# Fitting a nanobody to a YCII-related domain

This site on a YCII-related domain-containing protein posed a mixed chemical problem. A binder had to cover small and nonpolar side chains on helices, find partners for the polar and acidic groups among them, and meet the exposed backbone of a neighboring loop.

Target sequence: MFIVTITYTQPIEAIEARTVEHRAWLDQHVASGLIIAAGPMVPRTGGILVVRSGGTKEELETLLKDDPFQVHGLADYTVTEFKAGKLNAALAEFA

Starting nanobody: EVQLVESGGGLVQPGGSLRLSCTTSTSLLSLLTVGWYRQAPGKQRELVASITSKGKTNYADSMKGRFTISRDNARNTVFLEMNNLTTEDTAVYYCNAITGARSRSWKQYWGQGTQVTVSS

Predicted complex (target, then binder):
């Protein structure tokens, strides 16, 4: 499984100008079952994506290049891969 | 291996309509979420619309009311109906699919694209 950490590098106004596009892109991948959860950080300095297993880190990084926030140079992305050694049964289909 | 083939592009006048098709090489289209993207000359690729395996649709905000995405699983085809076209809609249109996201592994596939040109 992966954690994607998105850290904003531009003012919030620039982020907000692209938020509708970003959410539409997220909705595609949430609906496919690729993204388990996505949302802004608290406080809102970026966002977090929780991504299912079954792909490589490199394949995920390639897919993330189409995120409008990355397309428009608004954020830095860090991909952390982990093995879900403990997993709640509600998330079993994502392992 | 999944192959995606776009068709239906062409030259159309402003205010006109086109219907794009994305045909998959697999009879398992019902398991795919499909997105339509476009790339205008000198611009970055952008999402236009997507449709889930269950038929739920999402649209980029600027496309709402003009574009309709739909699927025909029996034909392994996803359609993009584009109405009230303007010169700003001129782009190469790509279909995109994610497979295996609900199974063993996921992969992303892109078609080769179909050109849409809106010109008087």

All structures and binding outcomes described here were computed, and none was measured in a laboratory. Numbering is sequential along each chain and follows no antibody scheme. Each round edited the best design so far, called the reference.

At the start, the nanobody's framework Tyr37 hydrogen-bonded to target Gln28, and its Arg45 formed a salt bridge with target Asp66. Its binding loops CDR1 and CDR2 lay along the Gln28 helix, while CDR3 reached the target loop around Arg52.

## CDR3 and the edge of the helix

In round 1, the predicted effect of Ile98Pro+Arg102Tyr on binding was strongly unfavorable. Binder Ile98 had rested against target His29 and Ser32, while Arg102 only grazed target Arg52. The variant could not be placed reliably. Proline may have distorted CDR3, but neither edit was tested alone.

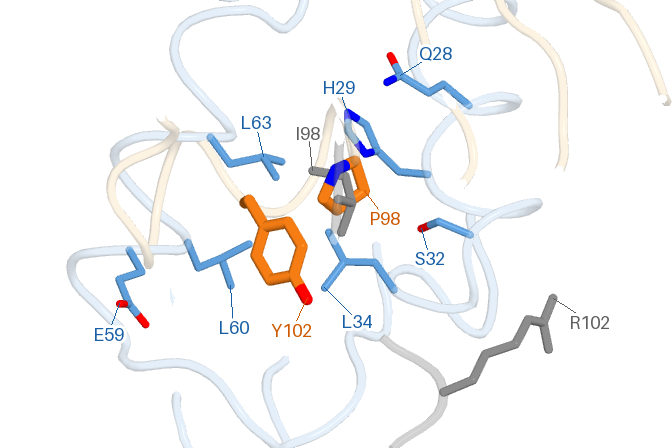
Ile98Pro+Arg102Tyr laid onto the reference pose near target His29, Ser32 and Leu63, with old side chains gray, new ones orange and target residues blue. In every panel, a dashed line is a polar contact in that particular model; the text goes by what most predictions agree on, which may be fewer bonds.

Round 2 built Thr52Phe+Ser105Thr from the same reference and gave a far weaker predicted binder. Binder Thr52 had touched target Ala31, and Ser105 had brushed target Gly54. No dependable pose emerged, so crowding by the phenyl ring was only a possible explanation.

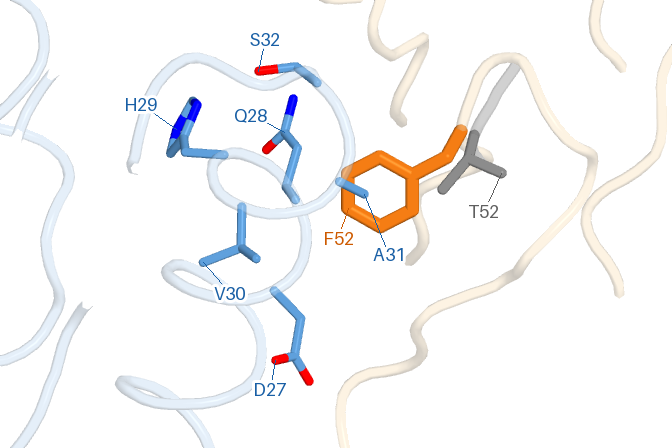
Thr52Phe laid onto the reference pose beside target Gln28, Ala31 and Ser32.

Between the reference and Ser103Arg+Trp106His, the prediction in round 3 favored the reference by far. Binder Trp106 had spread across target Leu34, Arg52, Gly54, Gly55, Glu59 and Leu60, and the Ser103 backbone had hydrogen-bonded to target Arg52. The variant's placement was uncertain, but a smaller, more polar histidine would plausibly cover that patch poorly.

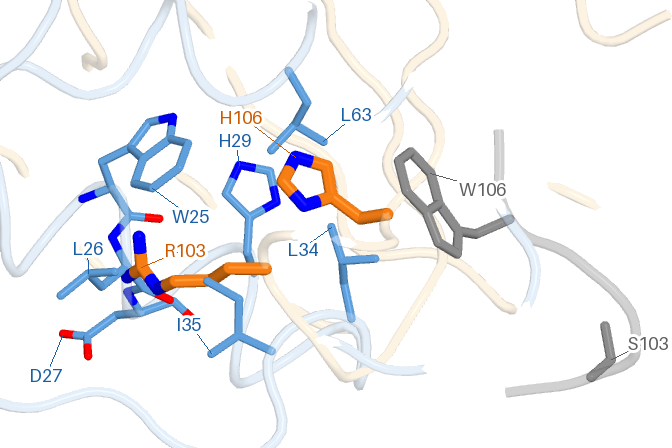
Ser103Arg+Trp106His laid onto the reference pose, with target Trp25, His29, Leu34 and Leu63.

## The surface around target Gln28

The call for Gly35Ala in round 4 was that predicted binding went up, making it the reference. This CDR1 position barely reached target Gln28 with either residue, although the binder's Gly100 backbone gained a hydrogen bond to target Arg52. Alanine restricts the backbone more than glycine does, so the benefit may have come from steadying the nanobody.

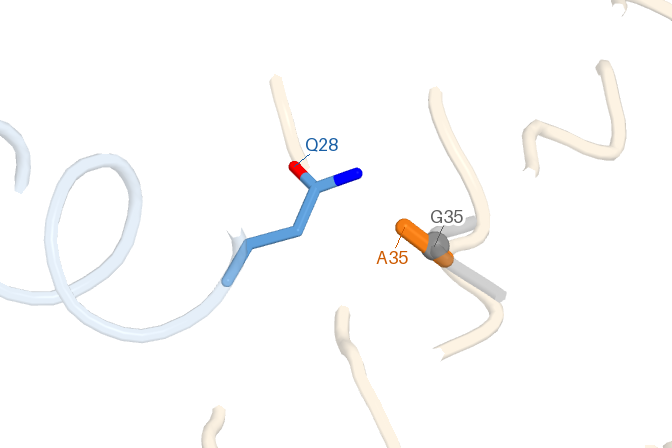
Gly35Ala beside target Gln28.

In round 5, the sequence containing Asn58Val+Tyr59Leu was predicted to bind much more tightly, and both CDR2 edits were carried forward. Binder Asn58 had only skimmed target Ala24 and Asp27, whereas valine settled against both and against Gln28. Position 59 stayed marginal to target Ala24. Elsewhere, binder Tyr37 gained a hydrogen bond to target Trp25, and the Gly100 bond was lost. Valine's compact, nonpolar branch seemed to suit the helix, though its contribution was not isolated.

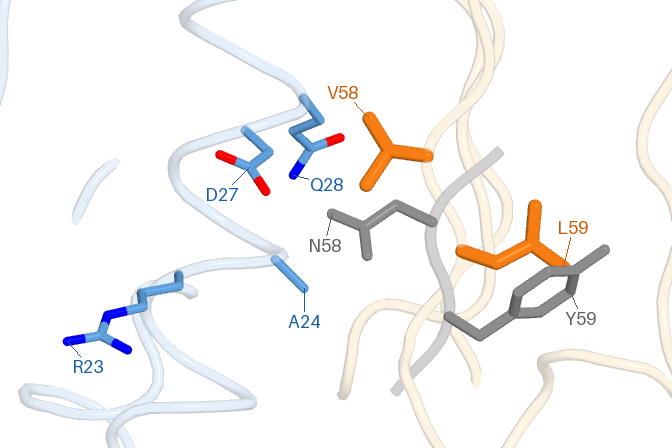
Asn58Val+Tyr59Leu with target Arg23, Ala24, Asp27 and Gln28.

Round 6's Thr52Leu+Lys107Arg variant was a keeper, with better predicted binding, and became the reference. Leucine covered target Ala31 and Ser32 as threonine had, but with a more hydrophobic side chain. Arginine preserved lysine's salt bridge to target Glu59 and added a hydrogen bond to the backbone of target Gly54. Binder Leu32 also gained contact with target Ser32 and Leu34, and binder Ser50 bonded to target Gln28, while some other contacts lapsed. Either edit could have supplied the gain.

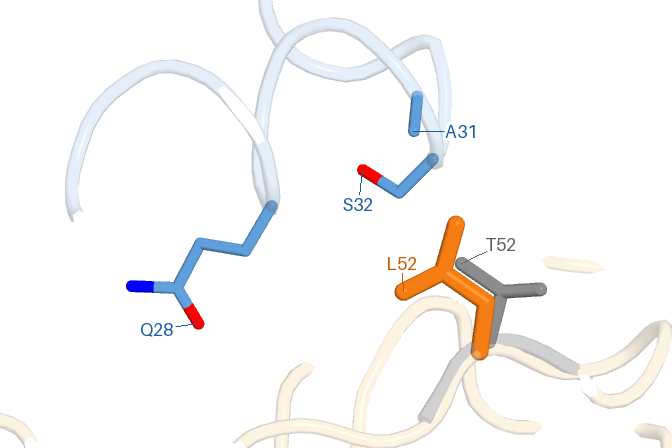
Thr52Leu near target Gln28, Ala31 and Ser32.

In round 7, Leu32Met+Val58Asn had a strongly unfavorable computed effect. It altered the CDR1 leucine lying on target Ser32 and Leu34 and returned a polar amide to the patch at target Ala24, Asp27 and Gln28. Poorer packing was a reasonable guess, with no trustworthy pose to confirm it.

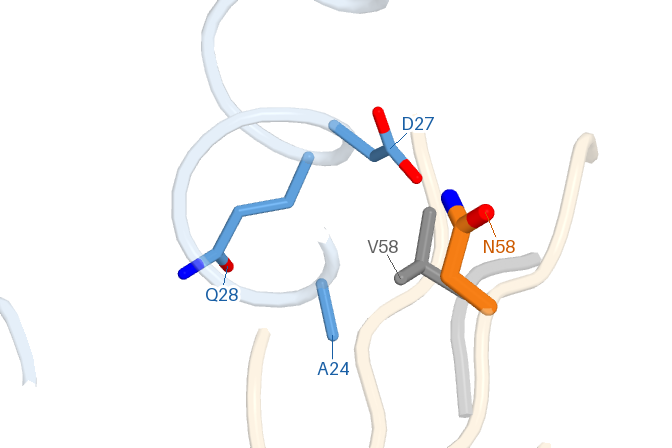
Val58Asn laid onto the reference pose at target Ala24, Asp27 and Gln28.

Leu52Phe, built from the reference in round 8, was much the weaker binder in the prediction. The ring kept leucine's contacts with target Ala31 and Ser32 and reached Gln28 too, but binder Tyr37 lost its hold on target Trp25 and Asp66. Extra bulk apparently shifted the interface, showing how a local contact can cost others farther away.

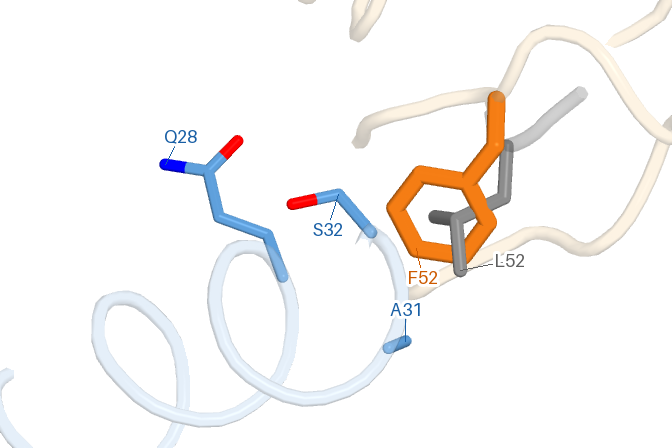
Leu52Phe near target Gln28, Ala31 and Ser32.

## The Arg52 loop and its neighboring helices

Of the reference and Arg107Trp, compared in round 9, the reference was by far the better predicted binder. Arginine had engaged both target Glu59 and the Gly54 backbone. The variant had no reliable placement, plausibly because a neutral indole cannot replace a salt bridge.

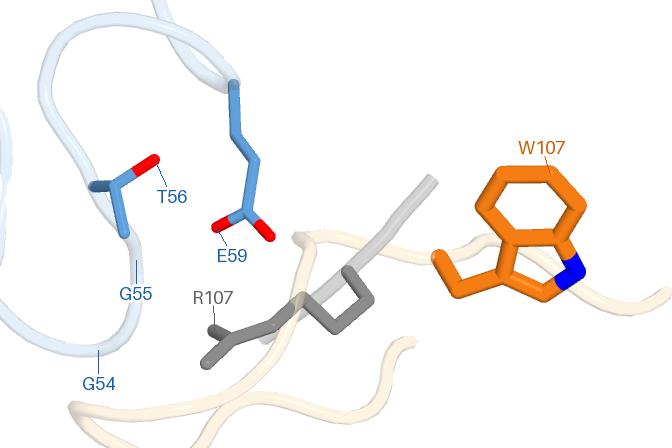
Arg107Trp with target Gly54, Gly55, Thr56 and Glu59.

For Ser50Thr+Val58Gly in round 10, computed binding was sharply down. Binder Ser50 had hydrogen-bonded to target Gln28, which Val58 also covered. Threonine added a branch and glycine removed a packing side chain, but the modelled complex was too uncertain to show which mattered.

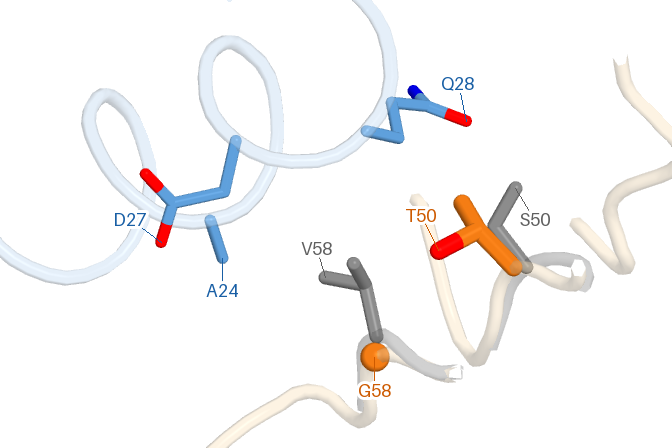
Ser50Thr+Val58Gly laid onto the reference pose at target Ala24, Asp27 and Gln28.

In round 11, the sequence containing Ser103Phe was predicted to bind far more loosely. The backbone hydrogen bond to target Arg52 gave way to a glancing contact, and binder Leu32 and Ser50 lost interactions too. The large side chain probably changed how CDR3 presented its backbone.

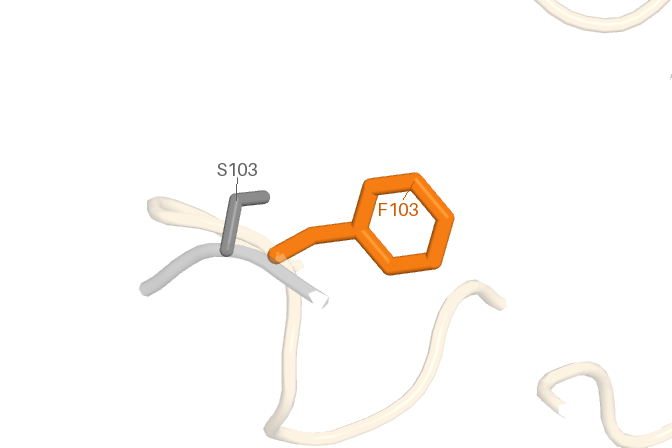
Ser103Phe, with no target residue close enough to be drawn.

Round 12's Leu32Phe variant was dropped for much worse predicted binding. Leucine had lain against target Ser32 and Leu34, whereas phenylalanine found no steady partner. Backbone bonds to target Arg52 from binder Ser103 and Gly100, the latter present again in the reference, disappeared, and binder Arg102 approached that like-charged residue. Shape seemed to matter here beyond hydrophobicity alone.

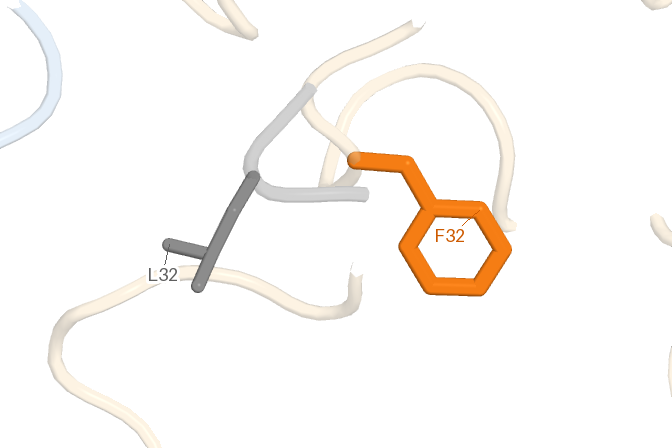
Leu32Phe with the old binder laid onto the new pose and no target residue close enough to be drawn.

In round 13, the modelled effect of Ser103Tyr+Trp106Phe was strongly unfavorable. Ser103 had bonded to target Arg52, and Trp106, besides its broad packing, had hydrogen-bonded to the backbone of target Ser53 and Gly54. Phenylalanine lacks the indole's reach and its NH donor. However, no convincing pose was found, and a ring at position 103 had already been costly alone.

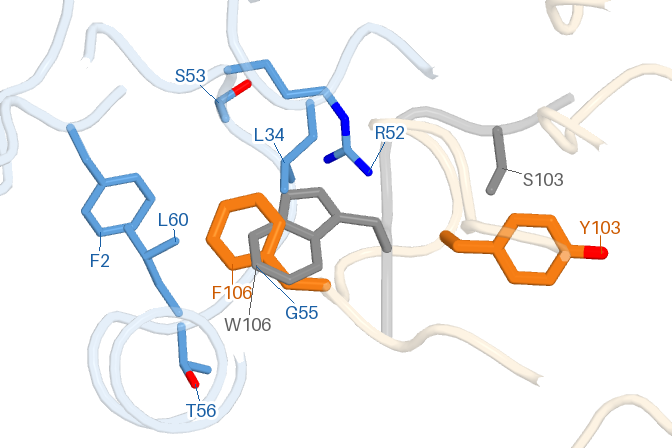
Ser103Tyr+Trp106Phe with target Leu34, Arg52, Ser53 and Leu60.

## The helix face from target Ala24 to Ser32

Round 14 built Ser50Phe+Ser105Thr from the reference and produced a weaker predicted binder. Phenylalanine lay on target Asp27 and Gln28 but gave up serine's hydrogen bond, and binder Tyr37 lost target Trp25. Position 105 remained peripheral to target Gly54. The added packing apparently did not repay the lost polar bonds.

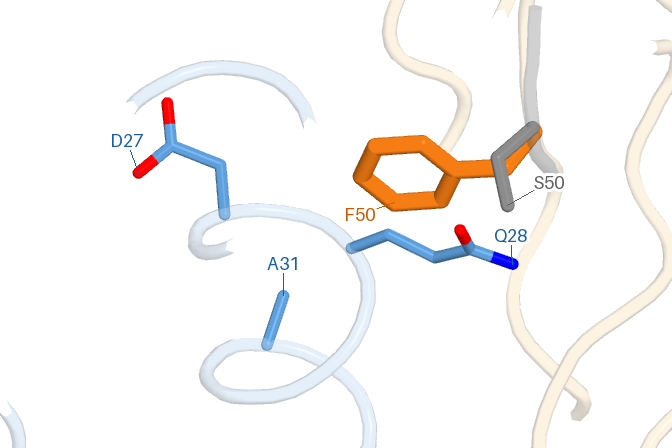
Ser50Phe near target Asp27, Gln28 and Ala31.

Between the reference and Val58Leu+Gln108Asp in round 15, the prediction heavily favored the reference. Val58 had fitted against target Ala24, Asp27 and Gln28, and CDR3's Gln108 against target Leu63. The variant's pose was unresolved. Leucine may have been too long, or aspartate unwelcome beside a nonpolar residue on an acidic helix.

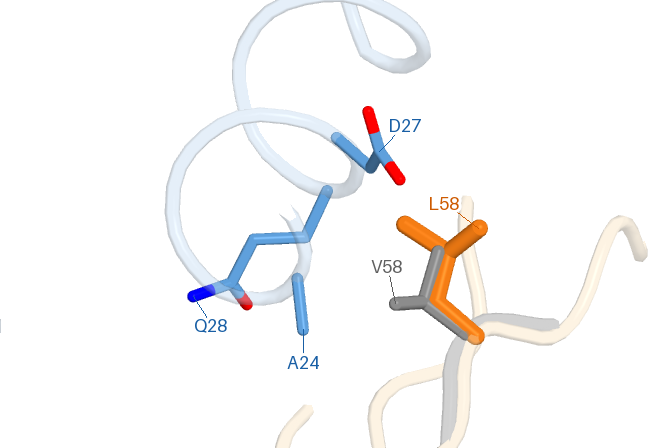
Val58Leu laid onto the reference pose at target Ala24, Asp27 and Gln28.

The call for Ser50Arg+Val58Ala in round 16 was a steep fall in predicted binding. Arginine still hydrogen-bonded to target Gln28, but alanine no longer covered target Ala24 or Asp27. Binder Tyr37 traded its hydrogen bonds to target Trp25 and Gln28 for one to Asp66. New bonds from binder Trp106 to the target loop seemingly could not compensate.

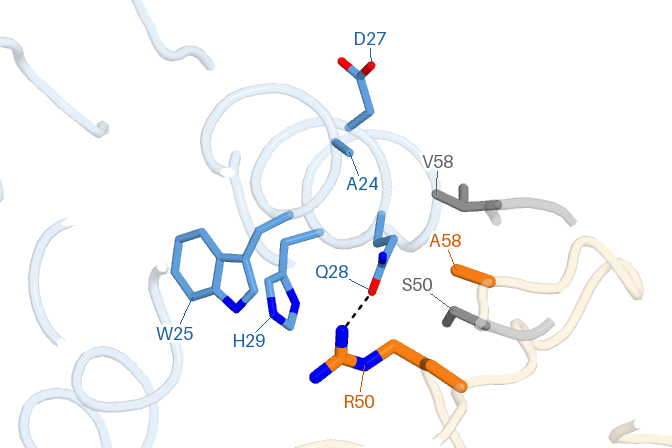
Ser50Arg+Val58Ala with target Ala24, Trp25, Asp27 and Gln28.

In round 17, the sequence containing Leu32His+Thr33Asn was predicted to bind much more loosely. Binder Leu32 had covered target Ser32 and Leu34, while Thr33 only skirted target Gln28 and Ser32. A polar replacement for leucine may have spoiled that packing, but no firm pose was available to check.

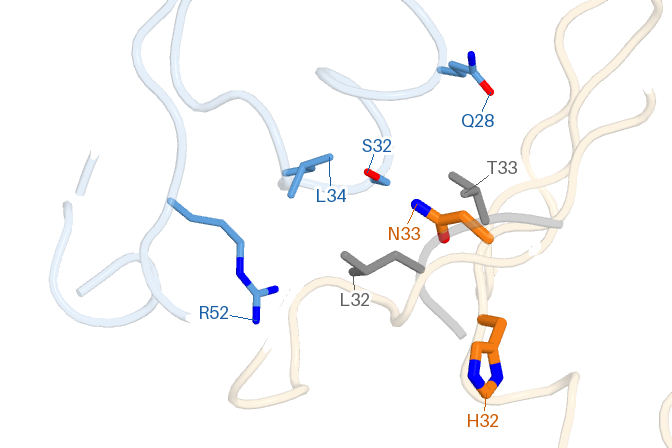
Leu32His+Thr33Asn laid onto the reference pose near target Gln28, Ser32, Leu34 and Arg52.

## The whole interface

The best design came from round 6 and carried Gly35Ala+Thr52Leu+Asn58Val+Tyr59Leu+Lys107Arg. It was predicted to bind far better than the start, with a confidently modelled interface.

Final nanobody: EVQLVESGGGLVQPGGSLRLSCTTSTSLLSLLTVAWYRQAPGKQRELVASILSKGKTVLADSMKGRFTISRDNARNTVFLEMNNLTTEDTAVYYCNAITGARSRSWRQYWGQGTQVTVSS

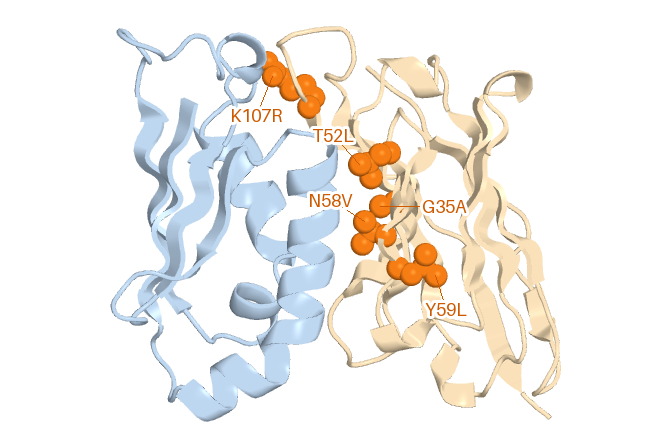
The final complex, with the target pale blue, the binder pale orange and side chains that differ from the start as orange spheres.

Along the target's Gln28 helix, the predictions favored moderately sized aliphatic side chains on the binder: Leu32, Leu52 and Val58, with alanine at position 35. They also favored a small polar Ser50 facing target Gln28, and Tyr37 bonded to both target Trp25 and Gln28. At the target loop, the preferred design kept the broad indole of Trp106, a small Ser103 whose backbone met target Arg52, and a positive Arg107 beside target Glu59.

The clearest things to avoid, each predicted from a single edit, were phenylalanine at binder positions 32, 52 or 103 and tryptophan at 107. Paired edits argued less directly against replacing Ser50, Val58 or Trp106.